# Interface substitutions in a nanobody against a rhodanese-like protein

The starting design is a 125-residue nanobody directed at a rhodanese-like domain-containing protein from Gammaproteobacteria. All structures and outcomes described here are computed predictions, untested by experiment. Numbering runs sequentially along each chain and follows no antibody scheme.

Target sequence: MKIIGDDDVVFVDVREAGEITKNGKIRGAVHVPRGVLEFQIDPSSSMHNDVFSSGKKIIFYCASGGRSMLAAGVAAEMGLSDPVFLEGGFKAWEKAGGAIDRESE

Starting design: DVQLVESGGGLVQPGGSLRLSCAASGRTFSIFNMGWFRQAPGKEREFVVAINLFDKTKDAVSLEGRFTISRDNAKNTVYLQINSLRPEDTAVYYCASDEYVSLRASPNPDDYHYWGQGTLVTVSS

Predicted starting complex, target first:
Amino acid sequence: MKIIGDDDVVFVDVREAGEITKNGKIRGAVHVPRGVLEFQIDPSSSMHNDVFSSGKKIIFYCASGGRSMLAAGVAAEMGLSDPVFLEGGFKAWEKAGGAIDRESE
Amino acid sequence: DVQLVESGGGLVQPGGSLRLSCAASGRTFSIFNMGWFRQAPGKEREFVVAINLFDKTKDAVSLEGRFTISRDNAKNTVYLQINSLRPEDTAVYYCASDEYVSLRASPNPDDYHYWGQGTLVTVSS
Repeated sequence: MKIIGDDDVVFVDVREAGEITKNGKIRGAVHVPRGVLEFQIDPSSSMHNDVFSSGKKIIFYCASGGRSMLAAGVAAEMGLSDPVFLEGGFKAWEKAGGAIDRESE
Repeated sequence: DVQLVESGGGLVQPGGSLRLSCAASGRTFSIFNMGWFRQAPGKEREFVVAINLFDKTKDAVSLEGRFTISRDNAKNTVYLQINSLRPEDTAVYYCASDEYVSLRASPNPDDYHYWGQGTLVTVSS
């Protein structure tokens, strides 16, 4: 199943690394743990992640949506254009048969 | 400033076809559920068809597959193809979009936050 297939869209996974190791992540997602999110958004931070200055549409997600809804709120306050989150999070993505990147067996 | 603008409505004869357009601004609609609804005089707003971010569609069974949704991501536009038009299809047709990214195309109008102003389709006898 192809995520929209648009180079202008990126999923950002705000879960902890252990959740990704255990369950995988949405295919092509960029991992930005919630605890460092603001540092990775801030263009003046040494931790800045270029995904947030790329002009791409950012879709935040976590396991079930709660953390990512708040992450989208913080991102909007910091100036990202129309950040959104995935309702139901990674759990809903799995249930819908979405493509997943898995680190290992 | 999310805006949805429907166009393409008009007067058509029974058995004809019509394609409605919904031009969107203020967001990229390829990642949201988009839906078409309609409201005939004196009736409640009725679900017609919806499309999700995977291009999976859901349509109202009562419409017998005569209504097809599609979208053109480059134009940020959603279409409704209406075939085999009948007088009971006379209605104002509305385009709608949800507030957040959801994997389920919903037939419930309460799940959609953004609405166009509508375009009138009249099927004459």

All three binding loops meet the target. In CDR1, Ile31 lies against target Val9, Lys57 and Ile59, Phe32 touches target Lys57 and Val84, and Arg27 forms a salt bridge with target Asp82. In CDR2, Phe54 rests on target Met1 and Trp93.

In CDR3, Val101 contacts target Ile59, Val84 and Leu86, and makes backbone hydrogen bonds with target Phe85 and Glu87. Beside it, Tyr100 touches target Phe85, Ser102 hydrogen-bonds to target Glu87, and Leu103 sits between target Leu86 and the helix bearing Ala92, Trp93 and Ala96.

## 1. Leu53 to Met

As modelled, Leu53 to Met is a large loss for binding. Leu53, in CDR2, only grazes target Trp93, yet with the longer, more flexible methionine the nanobody cannot be placed reliably. So slight a contact does not explain the loss. The starting design stands.

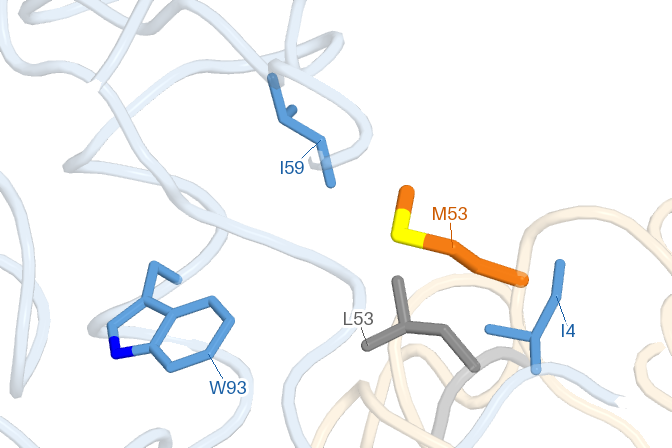
Leu53 to Met, with the old side chain in gray, the new one in orange, and target Ile4, Ile59 and Trp93 in blue. Here and below, any dashes link polar atoms that lie close in one sampled model; the discussion ignores those that don't recur across predictions.

## 2. Phe54 to Leu

The Phe54 to Leu mutant shows improved predicted binding. Leucine keeps target Trp93 and trades target Met1 for Ala96, while binder Leu53 settles against that tryptophan. A smaller aliphatic side chain may fit the helix better, although binder Phe32, Tyr100 and Val101 loosen from target Val84, Phe85 and Leu86, respectively. This becomes the best design so far.

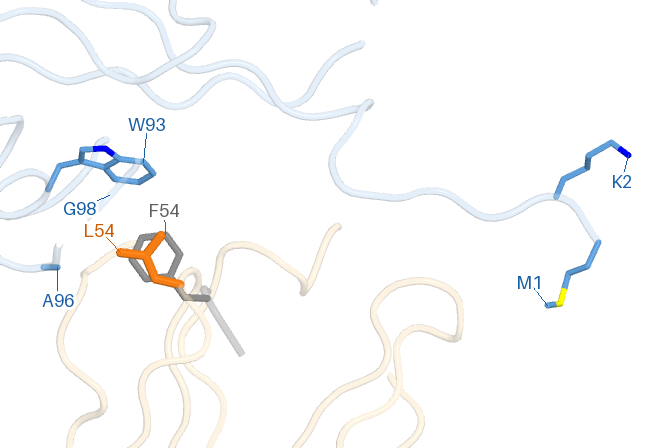
Phe54 to Leu, with target Met1, Trp93 and Ala96.

## 3. Leu53 to Ile and Lys56 to Asn

Binding after Leu53 to Ile and Lys56 to Asn is predicted to be about the same. Position 53 gives up target Trp93 for a glancing contact with target Ile3. Nearby in CDR2, Asn56 hydrogen-bonds to the backbone of target Ala96, which lysine only brushes, and in CDR3 Val101 regains target Leu86. Gains and losses may cancel, and the pair is set aside.

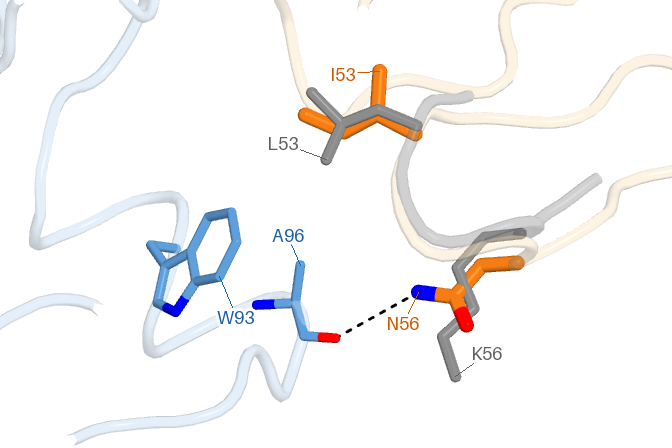
Leu53 to Ile and Lys56 to Asn, with target Trp93 and Ala96.

## 4. Arg27 to Gln

The computed consequence of Arg27 to Gln is essentially preserved binding. The CDR1 arginine pairs with target Asp82 but also lies near the positive target Lys57, whereas glutamine makes no lasting contact. Removing an attraction and a repulsion together plausibly changes little. Arg27 stays.

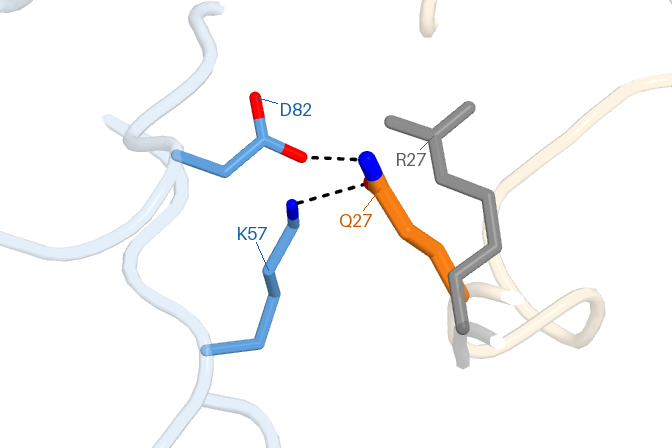
Arg27 to Gln, with target Lys57 and Asp82.

## 5. Ser102 to Tyr

Ser102 to Tyr is a severe loss for predicted binding. The small CDR3 serine lies against target Glu87, and the mutant has no well-defined position on the target. An aromatic ring may be too bulky where the two backbones meet. Serine is retained.

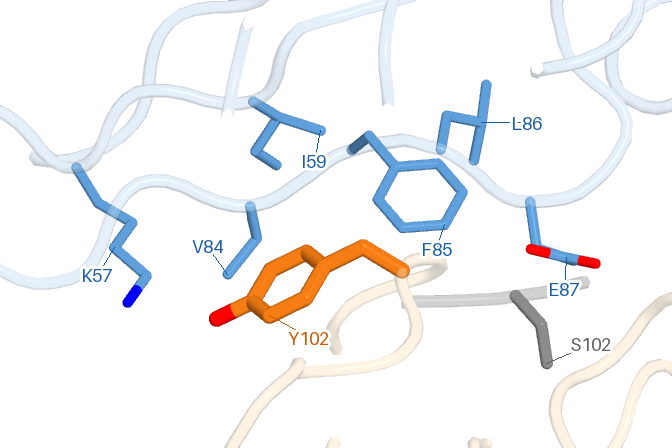
Ser102 to Tyr, with target Val84, Phe85, Leu86 and Glu87.

## 6. Val101 to Thr

The Val101 to Thr mutant shows greatly reduced modelled binding. In the best design so far, Val101 touches target Val84 and bonds through its backbone to target Glu87. Threonine has nearly the same shape but yields no dependable complex, which suggests that a hydroxyl is costly on this nonpolar patch. Valine stays.

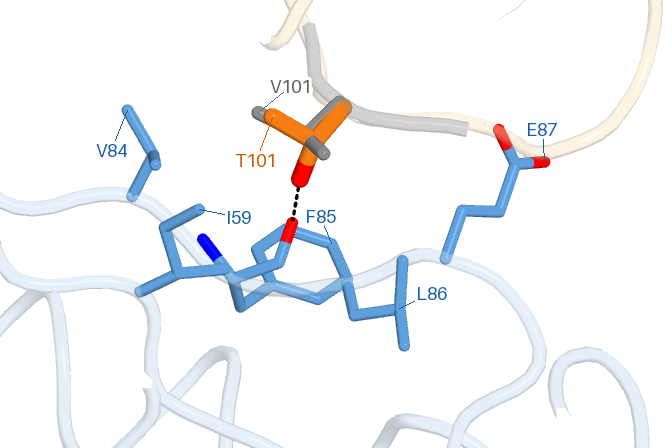
Val101 to Thr, with target Ile59, Val84, Leu86 and Glu87.

## 7. Ile31 to Tyr

Binding after Ile31 to Tyr is expected to be weaker. Tyrosine meets the same target strand residues, Val9, Lys57 and Ile59. CDR3 gains contact with target Ile59, Phe85 and Leu86, while its Ser102 leaves target Glu87. These contacts do not readily explain the decline, though isoleucine's shape may suit the strands better. Ile31 is kept.

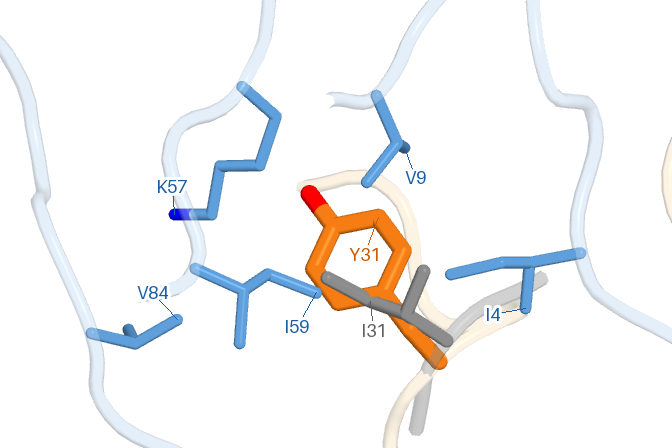
Ile31 to Tyr, with target Val9, Lys57 and Ile59.

## 8. Leu103 to Ile

The predicted consequence of Leu103 to Ile is weakened binding. Isoleucine still meets target Ala92, Trp93 and Ala96 but loses target Leu86, while binder Leu53 picks up target Ile3. Branching nearer the backbone probably keeps this CDR3 side chain from spanning both helix and loop. Leucine remains.

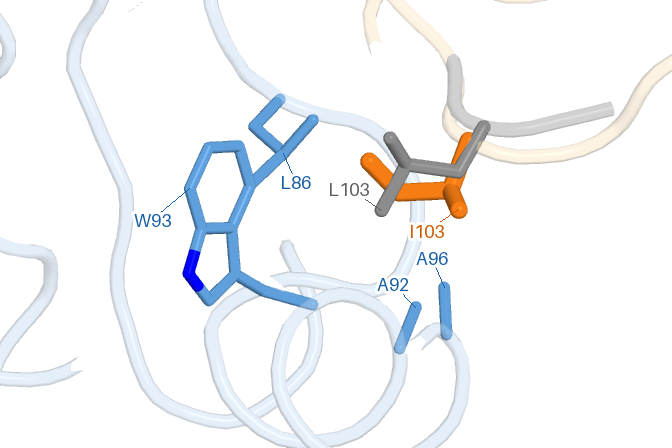
Leu103 to Ile, with target Leu86, Ala92, Trp93 and Ala96.

## 9. Arg27 to Lys, Phe32 to Val and Leu54 to Thr

Together, Arg27 to Lys, Phe32 to Val and Leu54 to Thr are a large loss for computed binding, leaving no reliable placement. Lysine keeps the charge that arginine presents to target Asp82, and Phe32 only skims target Lys57 and Val84. Replacing the leucine on target Trp93 and Ala96 with polar threonine is therefore a plausible cause, but it is not isolated. None is carried forward.

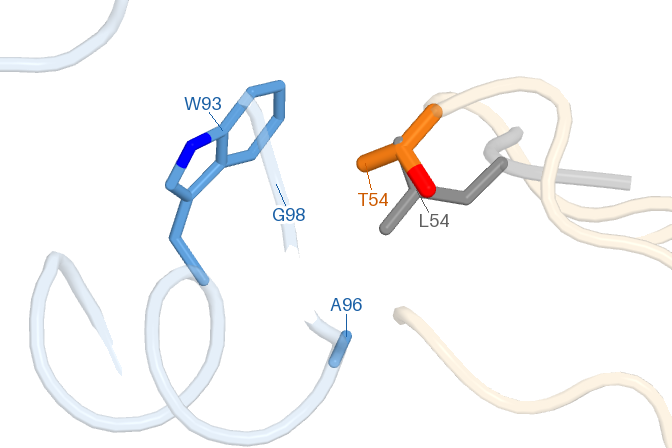
Leu54 to Thr, with target Trp93, Ala96 and Gly98.

## 10. Val101 to Leu

The Val101 to Leu mutant shows reduced predicted binding. Leucine keeps target Val84 and the backbone bond to target Glu87, and also reaches target Ile59. However, binder Ser102 comes away from Glu87, so the extra bulk may shift the loop. Valine is retained.

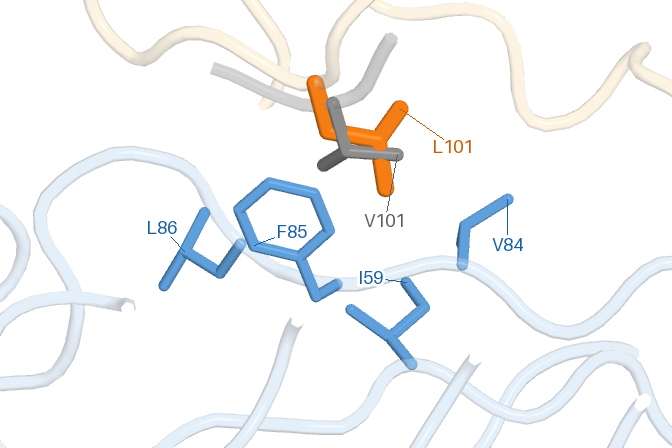
Val101 to Leu, with target Ile59, Val84, Phe85 and Leu86.

## 11. Arg104 to Asp

Binding after Arg104 to Asp is modelled as stronger. Neither side chain at this CDR3 position touches the target consistently, so direct contacts offer no explanation. The charge reversal might act through longer-range electrostatics or the loop's conformation. Asp104 joins Leu54 in the best design so far.

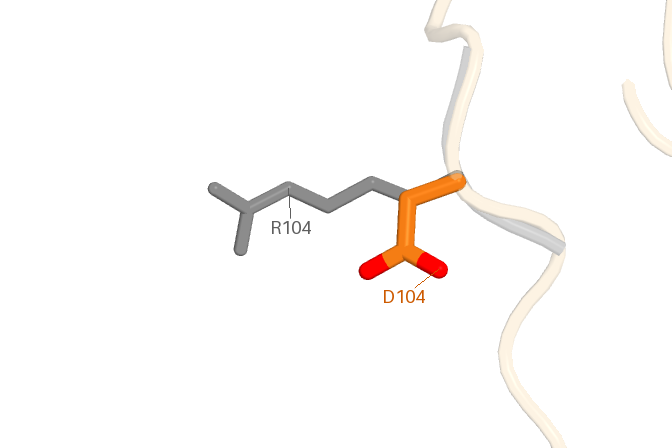
Arg104 to Asp, with no target residue near enough to be drawn.

## 12. Ile31 to Leu and Tyr100 to Asp

The expected consequence of Ile31 to Leu with Tyr100 to Asp is weakened binding. Leu31 keeps target Val9, Lys57 and Ile59. Asp100 lies against target Glu87, as the tyrosine does, but brings two negative charges together. Repulsion is a likely contributor, although the altered shape at position 31 may also matter. Both substitutions are dropped.

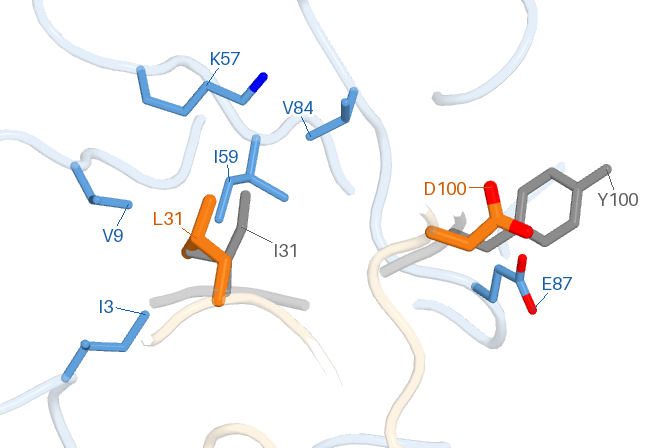
Ile31 to Leu and Tyr100 to Asp, with target Val9, Lys57, Ile59 and Glu87.

## 13. Leu103 to Arg

Leu103 to Arg is a heavy loss for modelled binding. Leucine covers target Leu86, Ala92, Trp93 and Ala96, whereas arginine leaves the arrangement of the complex uncertain. This nonpolar surface presumably offers a long, charged side chain little in return for shedding water. Leu103 stays.

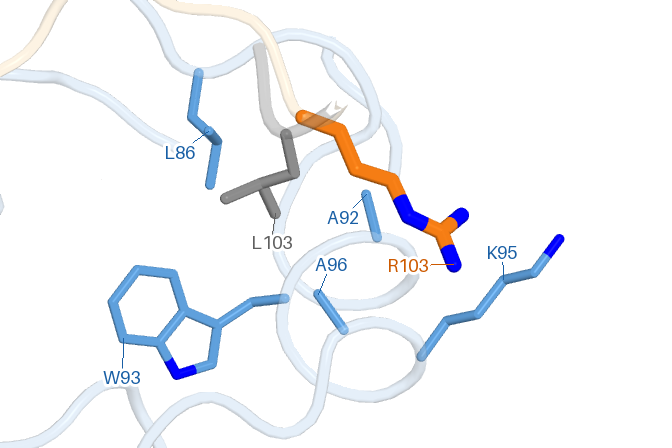
Leu103 to Arg, overlaid on the earlier design's pose, with target Leu86, Ala92, Trp93, Lys95 and Ala96.

## 14. Arg27 to Asn, Leu53 to Val and Leu54 to Tyr

The mutant combining Arg27 to Asn, Leu53 to Val and Leu54 to Tyr shows sharply reduced predicted binding and cannot be positioned with confidence. It removes the salt-bridge partner of target Asp82 and alters both leucines on target Trp93. Tyrosine may crowd target Ala96 and Gly98, which Leu54 also touches, but the three effects cannot be separated. None is kept.

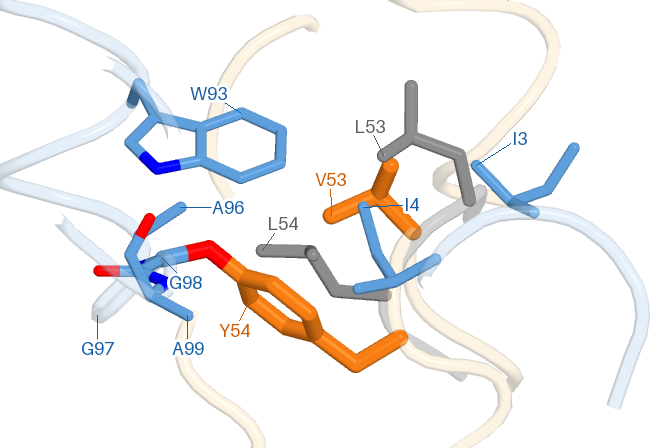
Leu54 to Tyr and Leu53 to Val, with target Ile3, Ile4, Trp93, Ala96 and Gly98.

## 15. Val101 to Ile

Binding after Val101 to Ile is computed to be weaker. Isoleucine preserves valine's contacts with target Val84 and Glu87 and adds target Ile59 and Leu86, but binder Ser30 loses a hydrogen bond to target Asp6. As with leucine, a larger side chain seems to gain local contact at the expense of fit elsewhere. Valine remains.

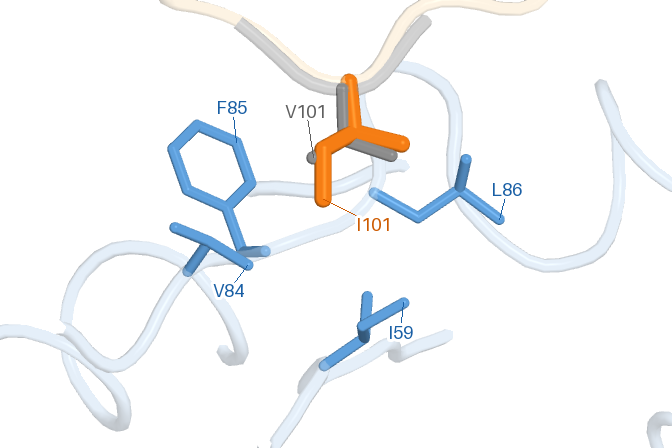
Val101 to Ile, with target Ile59, Val84, Phe85 and Leu86.

## 16. Lys56 to Asn and Glu99 to Leu

The predicted consequence of Lys56 to Asn with Glu99 to Leu is strengthened binding. Where lysine scarcely reaches target Ala96, Asn56 hydrogen-bonds to that residue's backbone and to target Lys2. Binder Leu54 also gains target Ile3. Position 99, in CDR3, has no persistent contact before or after.

A neutral amide should suit the neighborhood of target Lys2 better than another lysine. Still, Asn56 brings no net gain in mutant 3, and neither substitution is tested alone. Both enter the best design so far.

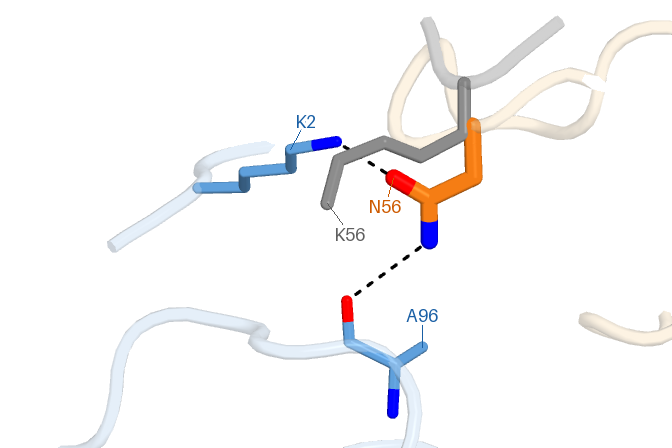
Lys56 to Asn, with target Lys2 and Ala96.

## 17. Phe32 to Tyr, Leu53 to Met and Tyr100 to Arg

Together, Phe32 to Tyr, Leu53 to Met and Tyr100 to Arg are a gain for predicted binding. Arg100 stays against target Glu87 and adds a salt bridge. Tyr32 brushes target Lys57, Asp82 and Val84, where phenylalanine has no stable contact, and Met53 keeps target Ile4 but releases Trp93. Binder Val101 regains target Leu86, while binder Thr28 and Ser102 leave target Lys57 and Glu87, respectively.

The salt bridge is an appealing explanation, though unproven. Met53 fares very poorly in mutant 1, so its effect apparently depends on the surrounding sequence. All three are carried forward.

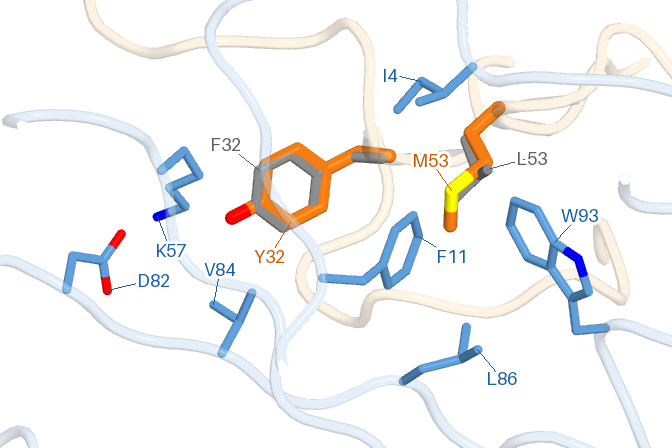
Leu53 to Met and Phe32 to Tyr, with target Ile4, Lys57, Asp82, Val84 and Trp93.

## 18. Ile31 to Arg, Tyr32 to Arg and Arg100 to Phe

The mutant combining Ile31 to Arg, Tyr32 to Arg and Arg100 to Phe shows greatly reduced modelled binding, with no trustworthy bound structure. Charged residues replace both the lightly engaged Tyr32 and the isoleucine covering target Ile4, Val9, Lys57 and Ile59. Phenylalanine also cannot form the salt bridge to target Glu87. Any of these changes could contribute, and none is retained.

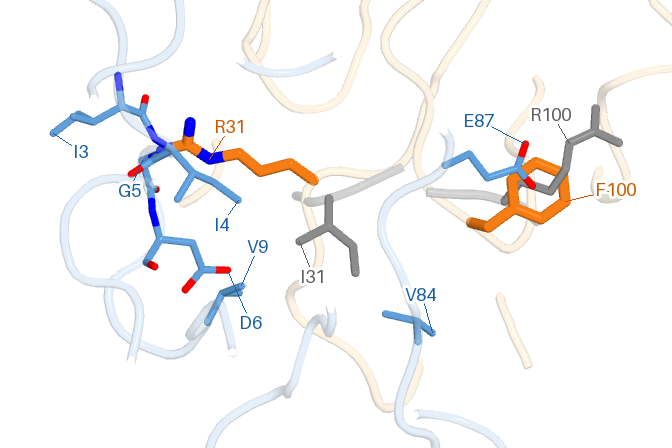
Ile31 to Arg and Arg100 to Phe, overlaid on the earlier design's pose, with target Ile4, Val9, Val84 and Glu87.

## The final design and the target's preferences

The best design overall is mutant 17: DVQLVESGGGLVQPGGSLRLSCAASGRTFSIYNMGWFRQAPGKEREFVVAINMLDNTKDAVSLEGRFTISRDNAKNTVYLQINSLRPEDTAVYYCASDLRVSLDASPNPDDYHYWGQGTLVTVSS

It differs from the start by Tyr32, Met53, Leu54, Asn56, Leu99, Arg100 and Asp104. Its predicted binding is far better, and its interface is modelled with confidence. At the rim, binder Ser30 hydrogen-bonds to target Asp6, and framework Asn73 to the backbone of target Gly5.

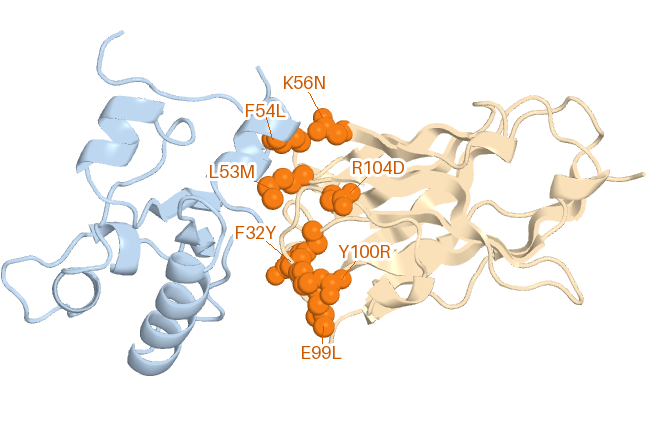
The final complex, with the target in pale blue, the binder in pale orange and side chains that differ from the start as orange spheres.

The predictions favor aliphatic binder residues of closely matched size: Ile31 on the target's strands, Leu54 and Leu103 around target Trp93 and Ala96, and Val101 beside target Val84, with its backbone bonded to target Glu87. Around this core they favor a small Ser102 and, for reasons the contacts leave open, aspartate over arginine at binder position 104. Binder Asn56 near target Lys2 and Arg100 opposite target Glu87 are supported only in combination with other substitutions, while the salt bridge from binder Arg27 appears dispensable.

In the binder, the predictions disfavor polarity or added bulk at position 101, tyrosine at 31 or 102, and arginine or isoleucine at 103. Combined mutants also caution against a negative charge at 100, arginine at 31, and threonine or tyrosine at 54. On this target, additional contacts appear to be worth less than a close match of shape and polarity.